Client: The target is a DUF5615 family PIN-like protein from Truepera sp.

Target sequence: MKFLTDEHIPPALLRGLLRERPKLDIAEVRKAGLVGKPDPLILERAAAEGRILITRDVSTMPDYAYARVKAGLPMPGVFIWRRKASIGEVLASLLLITAVSQEEEWDQQVIYVPLD

Starting antibody Fv, numbered sequentially along each chain: VH: DVQLQESGPSLVKPSQTLSLTCSVTGDSIIYDNWSWIRKFPGNRLEYMGYVSHKGSADYNPSLKSRISITRDTSKNQYYLDLNSVTTEDTATYYCANDKHFYWGQGTLVTVSA VL: DIVLTQSPATLSVTPGNSVSLSCRASQSIENNLHWYQQKSHESPRLLIKYADDPESGIPSRFSGSGSGTDFTLSINSVETEDFGMYFCQQDFEDLWTFGGGTKLEIK

The predicted pose of the binder on its target:
């Protein structure tokens, strides 16, 4: 399962994921030269690399992700950090997702983490 | 290389409307939320409100009856209108991008007779 | 409204010493607390986002800690360029609020 994390995802989340799942392929907006880029460009890069986007952008990113789905454009999945959720809750939810699902299950999906 | 630049009058009379423009370069304003923030004498910061990527706005309740924030995507600009100003509206006004925490340079506006 | 209370209002320090600045929220905001520096005649500069995540390019002497209601900005070995105003800000809700600021000045 391949991820792209936005610039607001804390490094501690990435460390927690890689501690439990050392083989996860996680790219970071901070390291890919994408800091400050608009949401559509972030989604385009994620789609081009086959990555599920993990984001804290509750306000604008969902709309652009849905617009890609509506237009029939590639969107491997978007996982949105719920505004009021702790890092531990999000980490636990993402670890569960990686353990019990296949990457293709999230194609064209926008979901909020932690799961209900 | 996104830059935000405030422009407008530096002096406004009480009871008039304060109108400011934020000109954005280096990226399009279509994709994000764009806000106005002011700093009063004495260093108190107040978030005034924003215009969304959909063109809708939300405002600080303390200003809601007299504030309007709008955008013109063809000019890559967004605007503040503050009605019925008093001397208590004297402040440095900043435009800002909420997602990336970019700020303009600020423009001082004095409300005085 | 979520109220952010910063203390102290003014902090005098000799360069080379370390300091801590406090921000307290009126309700839990989880980690949705950000720290800014503002020097005279400059725009606010983001230092720390989400309580403990330094913005790119911020000197390592700046660090943040806390969650819930109590937050701290720490500056190890204060340099002369660090003097100015420091603000905390929350975005737990869509409309931001700011703390009253701490002025860091030379002793």
């Amino acid at each position: 399962m391949k991820f792209l994390t936005d610039e607001h995802i804390p490094p501690a989340l990435l460390r927690g994921l890689l501690r439990e799942r050392p083989k996860l392929d996680i790219a970071e907006v901070r390291k890919a030269g994408l800091v400050g880029k608009p949401d559509p460009l972030i989604l385009e890069r994620a789609a081009a690399e086959g990555r599920i986007l993990i984001t804290r952008d509750v306000s604008t990113m969902p709309d652009y992700a849905y617009a890609r789905v509506k237009a029939g454009l590639p969107m491997p999945g978007v996982f949105i950090w719920r505004r009021k959720a702790s890092i531990g809750e999000v980490l636990a939810s993402l670890l569960l997702i990686t353990a019990v699902s296949q990457e293709e299950e999230w194609d064209q999906q926008v979901i909020y983490v932690p799961l209900d | 290389d996104v830059q935000l630049q405030e422009s407008g009058p530096s002096l406004v009379k009480p009871s008039q409307t304060l109108s400011l423009t934020c000109s954005v370069t280096g990226d399009s304003i279509i994709y994000d939320n764009w806000s106005w923030i002011r700093k009063f004498p004495g260093n108190r910061l107040e978030y005034m409100g924003y215009v969304s990527h959909k063109g809708s706005a939300d405002y600080n309740p303390s200003l809601k009856s007299r504030i309007s924030i709008t955008r013109d995507t063809s000019k890559n600009q967004y605007y503040l209108d503050l009605n019925s100003v008093t001397t208590e509206d004297t402040a440095t006004y900043y435009c800002a991008n909420d997602k990336h925490f970019y700020w303009g340079q600020g423009t001082l506006v004095t409300v005085s007779a | 409204d979520i109220v952010l209370t910063q203390s102290p209002a003014t902090l005098s320090v000799t360069p080379g010493n370390s300091v801590s600045l406090s921000c307290r929220a009126s309700q839990s905001i989880e980690n949705n607390l950000h720290w800014y520096q503002q020097k005279s005649h400059e725009s606010p500069r983001l230092l720390i986002k989400y309580a403990d995540d330094p913005e790119s390019g911020i000197p390592s002497r700046f660090s943040g800690s806390g969650s819930g209601t109590d937050f701290t900005l720490s500056i190890n070995s204060v340099e002369t360029e660090d003097f100015g105003m420091y603000f905390c800000q929350q975005d737990f809700e869509d409309l931001w609020t700011f703390g009253g600021g701490t002025k860091l000045e030379i002793k």

Consultant: Every effect described here comes from scoring a predicted interface, so both structures and outcomes are computed, not measured.

Client: What does heavy Asn33Ser do? The asparagine only grazes target Ser59 and Thr60.

Consultant: It is predicted to be tolerated, with no real change. Serine just brushes Thr60, suggesting that little depends on the asparagine. The starting design remains the reference.

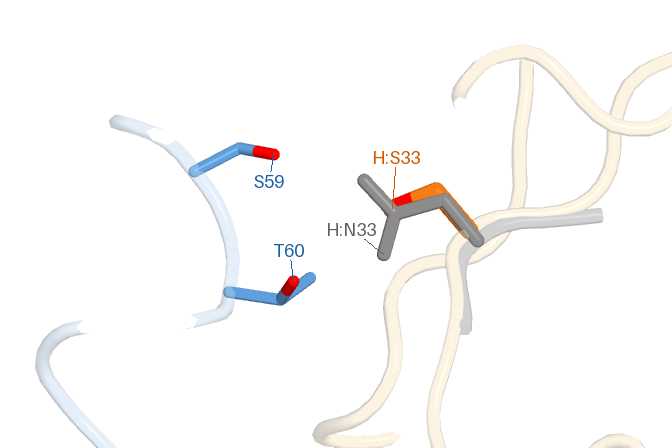
Heavy Asn33Ser beside target Ser59 and Thr60, with the old side chain gray, the new one orange and target residues blue. Each close-up shows one of several predicted models, with close polar atoms joined by dashes; some don't hold up in repeat predictions, and the text doesn't count them.

Client: And light Glu30Arg? The glutamate lightly touches target Lys84 and Ser86.

Consultant: The mutant is far less likely to bind, by the model, and has no reliable pose. Placing a positive charge near Lys84 may be the problem.

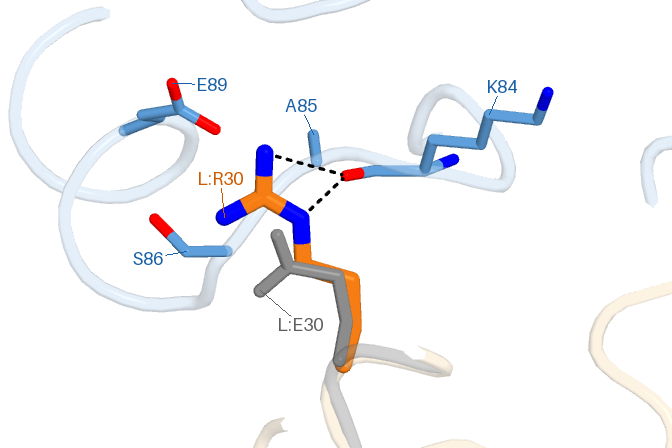
Light Glu30Arg with target Lys84, Ala85, Ser86 and Glu89.

Client: Heavy Lys99 forms salt bridges with target Asp39 and Asp57, and a backbone hydrogen bond to His8. What about Lys99Tyr?

Consultant: That is predicted to be severely damaging, and the model cannot place the antibody with confidence. A bulky, neutral ring presumably cannot replace a positive charge between acidic side chains.

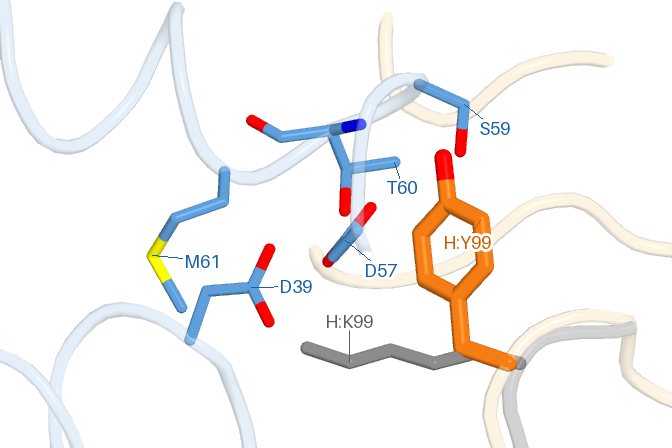
Heavy Lys99Tyr laid onto the reference's pose, with target Asp39, Asp57, Ser59, Thr60 and Met61.

Client: Suppose heavy His100Asn comes with light Tyr50Trp. The histidine hydrogen-bonds to target Glu7 and rests on Gly36, while the tyrosine lies against target His8 and Arg56.

Consultant: The modelled interface deteriorates. Asn100 keeps the Glu7 bond but leaves Gly36, and Trp50 touches only Arg56. Heavy Phe101 also loses target His8. Looser packing around His8 may matter, though neither substitution can be blamed individually.

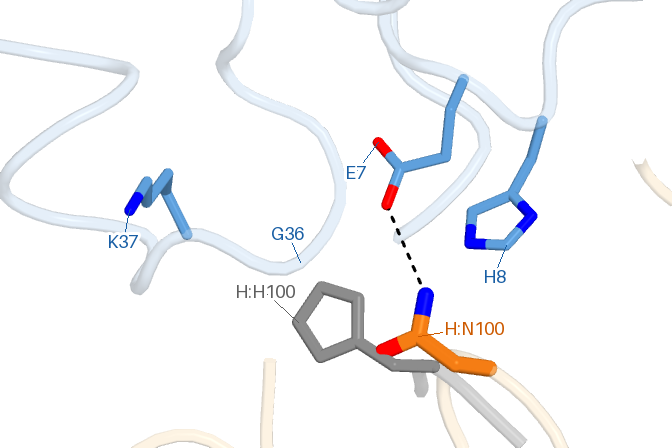
Heavy His100Asn with target Glu7, His8, Gly36 and Lys37.

Client: How about light Asp91Asn, where the aspartate hardly reaches target Arg83?

Consultant: The prediction stays about level. Asn91 makes a backbone hydrogen bond to Arg83, and light Lys49 gains a bond to target His8, without clear benefit. The charge at 91 seems dispensable, and the reference stands.

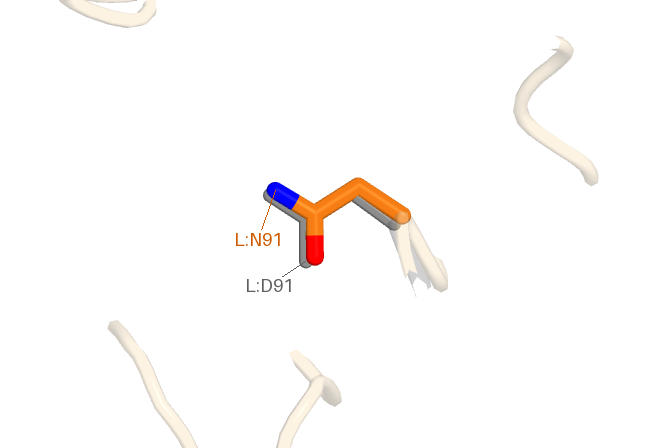
Light Asp91Asn, with no target residue close enough to be drawn.

Client: Light Phe92 sits against target Lys84. What happens with Phe92Leu?

Consultant: The modelled interface improves, and this mutant becomes the reference. Leucine nestles against both Arg83 and Lys84 and adds a backbone hydrogen bond to Arg83. A smaller, branched side chain probably fits their long hydrocarbon stems more closely than a flat ring.

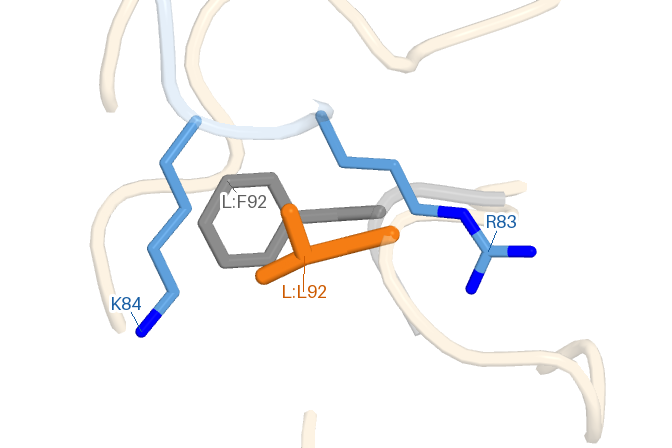
Light Phe92Leu with target Arg83 and Lys84.

Client: What of heavy Asn33His with light Asn31Asp? Asn33 skims target Ser59 and Thr60, and Asn31 hydrogen-bonds to target Arg56.

Consultant: Together they are predicted to be advantageous, and both enter the reference. Asp31 forms a salt bridge with Arg56, His33 remains marginal, and light Asp94 gains a hydrogen bond to target Ser59. Charge pairing is a plausible explanation, but neither substitution appears alone to confirm it.

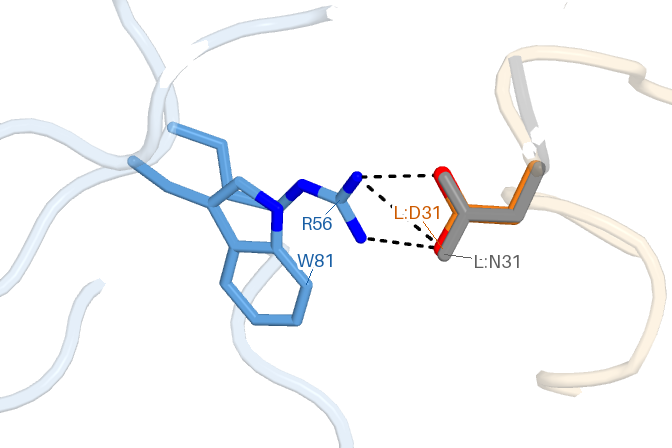
Light Asn31Asp with target Arg56 and Trp81.

Client: Take heavy Tyr31Val with light Glu30Gln. The tyrosine covers target Pro38, Pro40 and Tyr64, and the glutamate now lies along target Lys84, Ala85 and Ser86.

Consultant: By the model, this mutant is much less likely to bind. Valine keeps the tyrosine's partners, while glutamine holds only Lys84, hydrogen-bonding to its backbone. Light Asn32 loses its bond to target Arg83, and heavy Asp32 comes close to the like-charged target Asp57. The lost ring, the lost charge or both could be responsible.

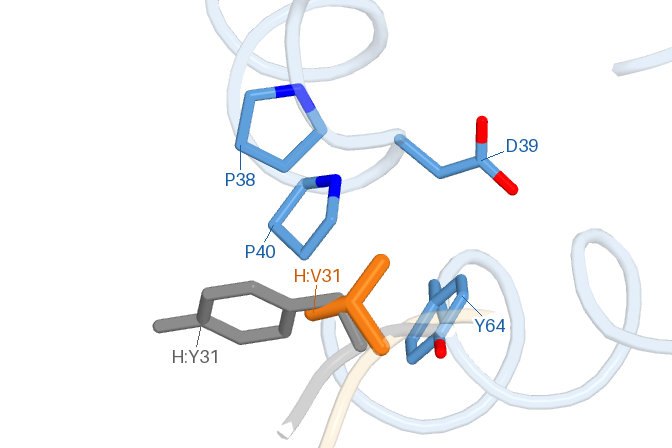
Heavy Tyr31Val with target Pro38, Asp39, Pro40 and Tyr64.

Client: And heavy Tyr102Lys with light Lys49Arg? Tyr102 scarcely touches target Gly36. Lys49, a framework residue, hydrogen-bonds to target His8 and the Glu7 backbone, but sits near the positive Arg30.

Consultant: The pair is predicted to be tolerated, leaving the reference as it is. Lys102 makes no lasting contact. Arg49 forms a salt bridge with Glu7 and keeps the His8 bond, still close to Arg30, while heavy Phe101 loses target His8. Gains and losses may cancel.

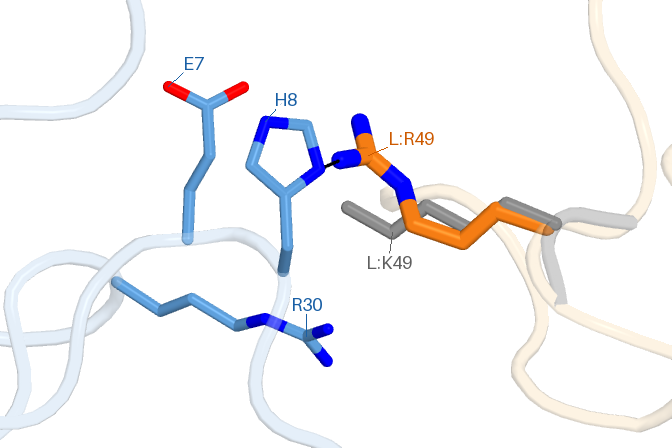
Light Lys49Arg with target Glu7, His8 and Arg30.

Client: Light Asp53 has a salt bridge with target Arg30. How does Asp53Tyr fare?

Consultant: This mutant is more likely to bind, by the model, and takes over as the reference. Tyrosine hydrogen-bonds to the target's Glu7 backbone and spreads over His8, Pro10 and Pro11. Light Lys49 now also rests on His8 and is clear of Arg30. Aromatic rings pack well on prolines, which plausibly outweighs the lost salt bridge.

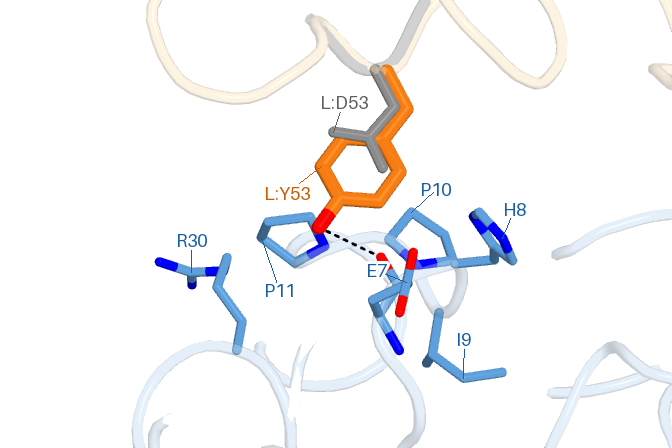
Light Asp53Tyr with target Glu7, His8, Ile9, Pro10, Pro11 and Arg30.

Client: What about heavy Tyr31Met alone, replacing the ring on target Pro38, Pro40 and Tyr64?

Consultant: The substitution is predicted to be damaging. Methionine touches the same residues, so the contacts explain little, although heavy Asp32 again approaches target Asp57. A flexible chain may match this surface less well than tyrosine.

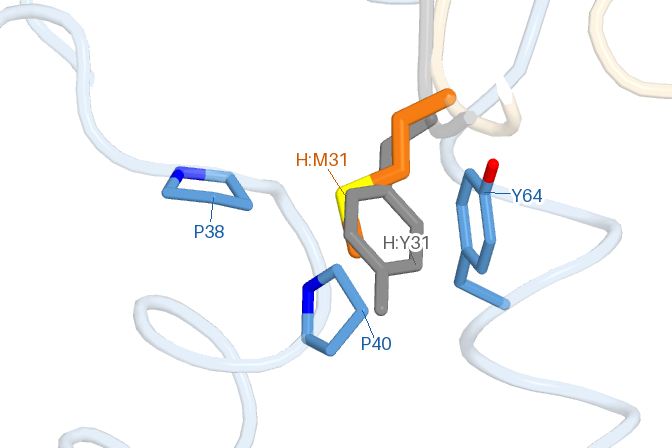
Heavy Tyr31Met with target Pro38, Pro40 and Tyr64.

Client: Heavy Phe101 leans on target His8. What does Phe101Asp give?

Consultant: Predicted binding falls sharply, and no dependable pose emerges. Aspartate removes the ring and brings negative charge toward target Glu7, and either could be costly.

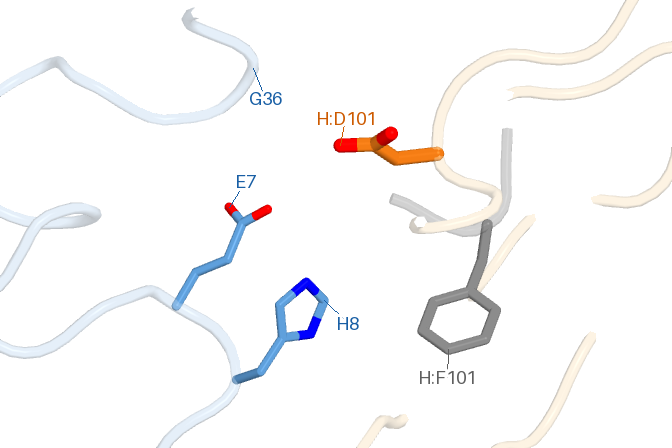
Heavy Phe101Asp with target Glu7, His8 and Gly36.

Client: Consider light Tyr53Asp with light Leu92Ser. Tyr53 engages target Glu7, His8, Pro10 and Pro11, and Leu92 holds target Arg83 and Lys84.

Consultant: The modelled interface deteriorates greatly. Asp53 recovers the Arg30 salt bridge but abandons the prolines, and Ser92 only brushes its neighbors. The reversal at 53 undoes an earlier gain, and serine is probably too small to pack like leucine, though its share is unknown.

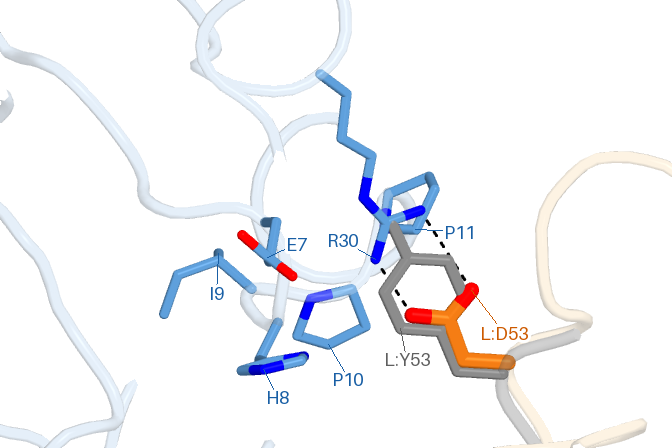
Light Tyr53Asp with target Glu7, His8, Ile9, Pro10, Pro11 and Arg30.

Client: What if heavy Tyr31Phe joins light Glu30Asp? Tyr31 contacts target Pro38, Pro40 and Tyr64, and Glu30 spans target Lys84 to Ser86.

Consultant: The combination is predicted to be highly damaging. Phenylalanine retains the tyrosine's contacts, while the shorter aspartate reaches only Lys84. Keeping a ring and a negative charge is not enough, so the glutamate's length, the tyrosine's hydroxyl or both may count.

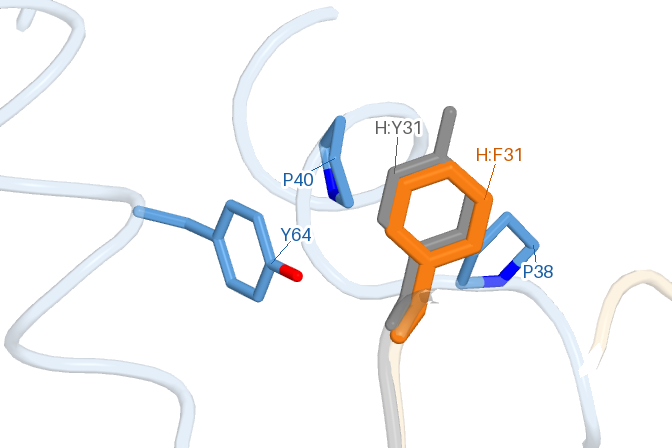
Heavy Tyr31Phe with target Pro38, Pro40 and Tyr64.

Client: And light Asp91Glu, at that faint contact with target Arg83?

Consultant: The modelled interface is essentially unchanged, and so the reference stays. Glutamate hardly touches Arg83 either, and heavy Lys99 loses its packing on target Asp57 at no evident cost. Position 91 looks peripheral.

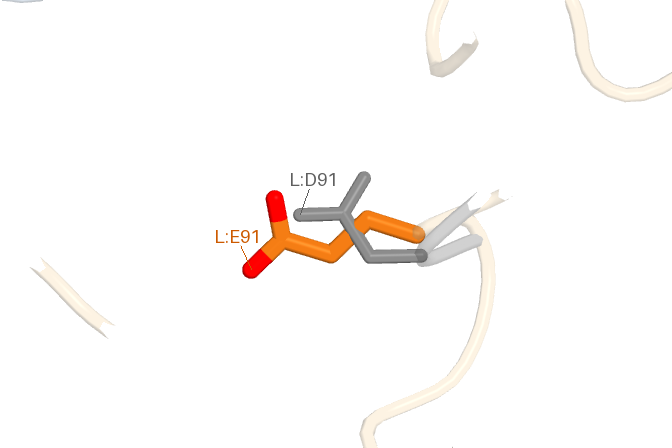
Light Asp91Glu, with no target residue near enough to be shown.

Client: Light Tyr50 rests on target His8 and Arg56. How does Tyr50Glu compare?

Consultant: Binding becomes far less likely, by the model. Glutamate touches and hydrogen-bonds to His8 but makes no salt bridge with Arg56. Light Lys49 loses its bonds to target Glu7 and His8, and light Asn32 switches from target Arg83 to Arg56. The tyrosine may hold these neighbors in place.

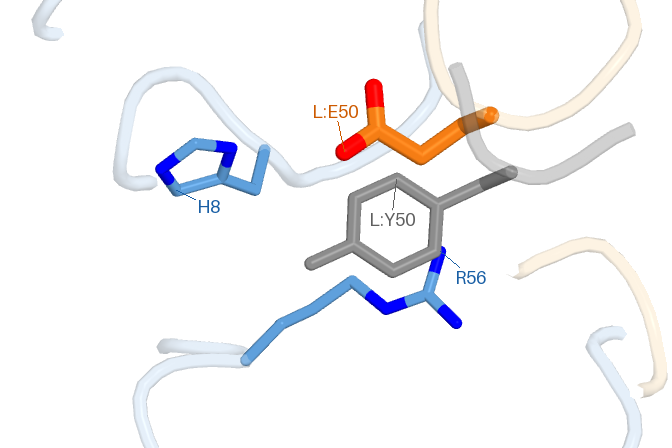
Light Tyr50Glu with target His8 and Arg56.

Client: And the opposite charge, light Tyr50Lys, in place of that same ring?

Consultant: A large deterioration is predicted. Lysine lies against the like-charged target Arg56 and leaves His8, as does heavy Phe101. Repulsion may contribute, but glutamate, lysine and the earlier tryptophan each contact only His8 or Arg56, suggesting that tyrosine's value lies in spanning both.

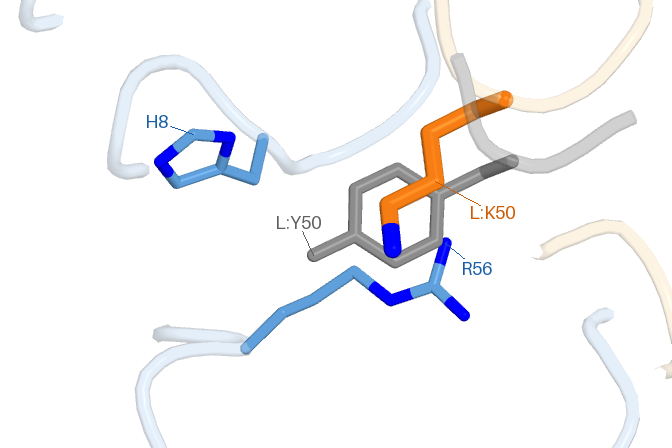
Light Tyr50Lys with target His8 and Arg56.

Client: Light Lys49 hydrogen-bonds to the target's Glu7 backbone and to His8, which it also lies against. What does Lys49Thr do?

Consultant: The model finds it severely damaging. Threonine has no stable target contact, and light Tyr53 trades Glu7 and His8 for target Arg30. Since the mutant carrying arginine holds level, a long, positive hydrogen-bond donor seems to suit this site.

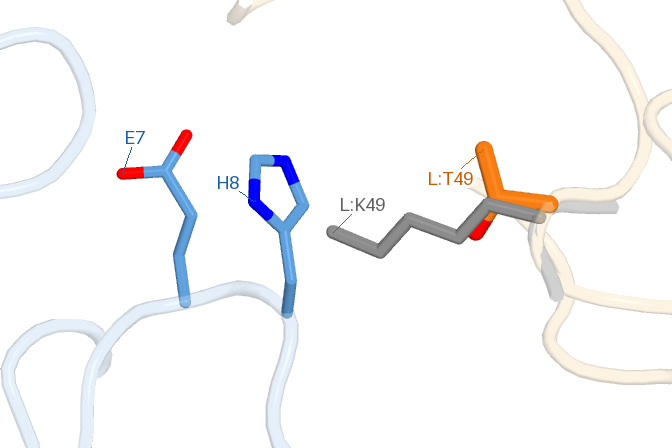
Light Lys49Thr with target Glu7 and His8.

Client: Which design comes out best overall?

Consultant: The one carrying heavy Asn33His with light Asn31Asp, Asp53Tyr and Phe92Leu. Its interface is confidently predicted, and by the model it is far more likely to bind than the starting design.

Its sequence is: VH: DVQLQESGPSLVKPSQTLSLTCSVTGDSIIYDHWSWIRKFPGNRLEYMGYVSHKGSADYNPSLKSRISITRDTSKNQYYLDLNSVTTEDTATYYCANDKHFYWGQGTLVTVSA VL: DIVLTQSPATLSVTPGNSVSLSCRASQSIEDNLHWYQQKSHESPRLLIKYADYPESGIPSRFSGSGSGTDFTLSINSVETEDFGMYFCQQDLEDLWTFGGGTKLEIK

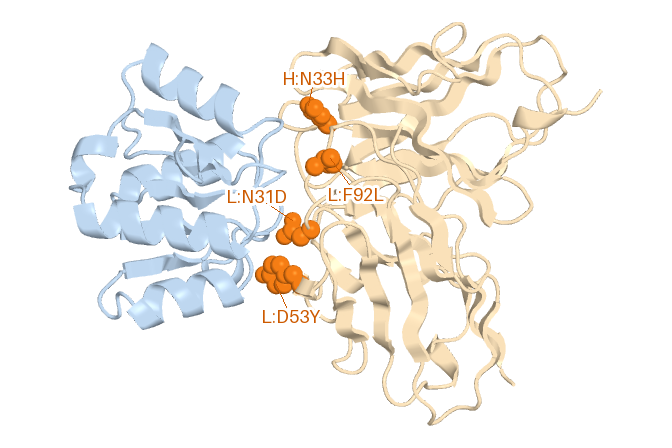
The whole final complex, with the target pale blue, the binder pale orange and side chains that differ from the start as orange spheres.

Client: So what does this target want from a binder?

Consultant: The predictions favor aromatic side chains around target His8: heavy Phe101, light Tyr50 reaching across to Arg56, and light Tyr53 extending over Pro10 and Pro11. Light 49 supports this patch with lysine, or possibly arginine. On the target's other proline surface, formed by Pro38 and Pro40 with Tyr64, heavy Tyr31 is preferred.

They also favor matched charges, with heavy Lys99 between target Asp39 and Asp57, light Glu30 beside target Lys84 and probably light Asp31 at target Arg56. Light 92 does best with leucine against target Arg83 and Lys84. Heavy His53 and Lys54 at target Asp63, and light Asp94 at target Arg83, also contribute contacts but are untested. Heavy 33 and light 91 appear more forgiving.

The predictions argue against charged replacements for the rings around His8, even where a salt bridge results. They also disfavor tyrosine at heavy 99, arginine at light 30, methionine at heavy 31 and a short side chain at light 49.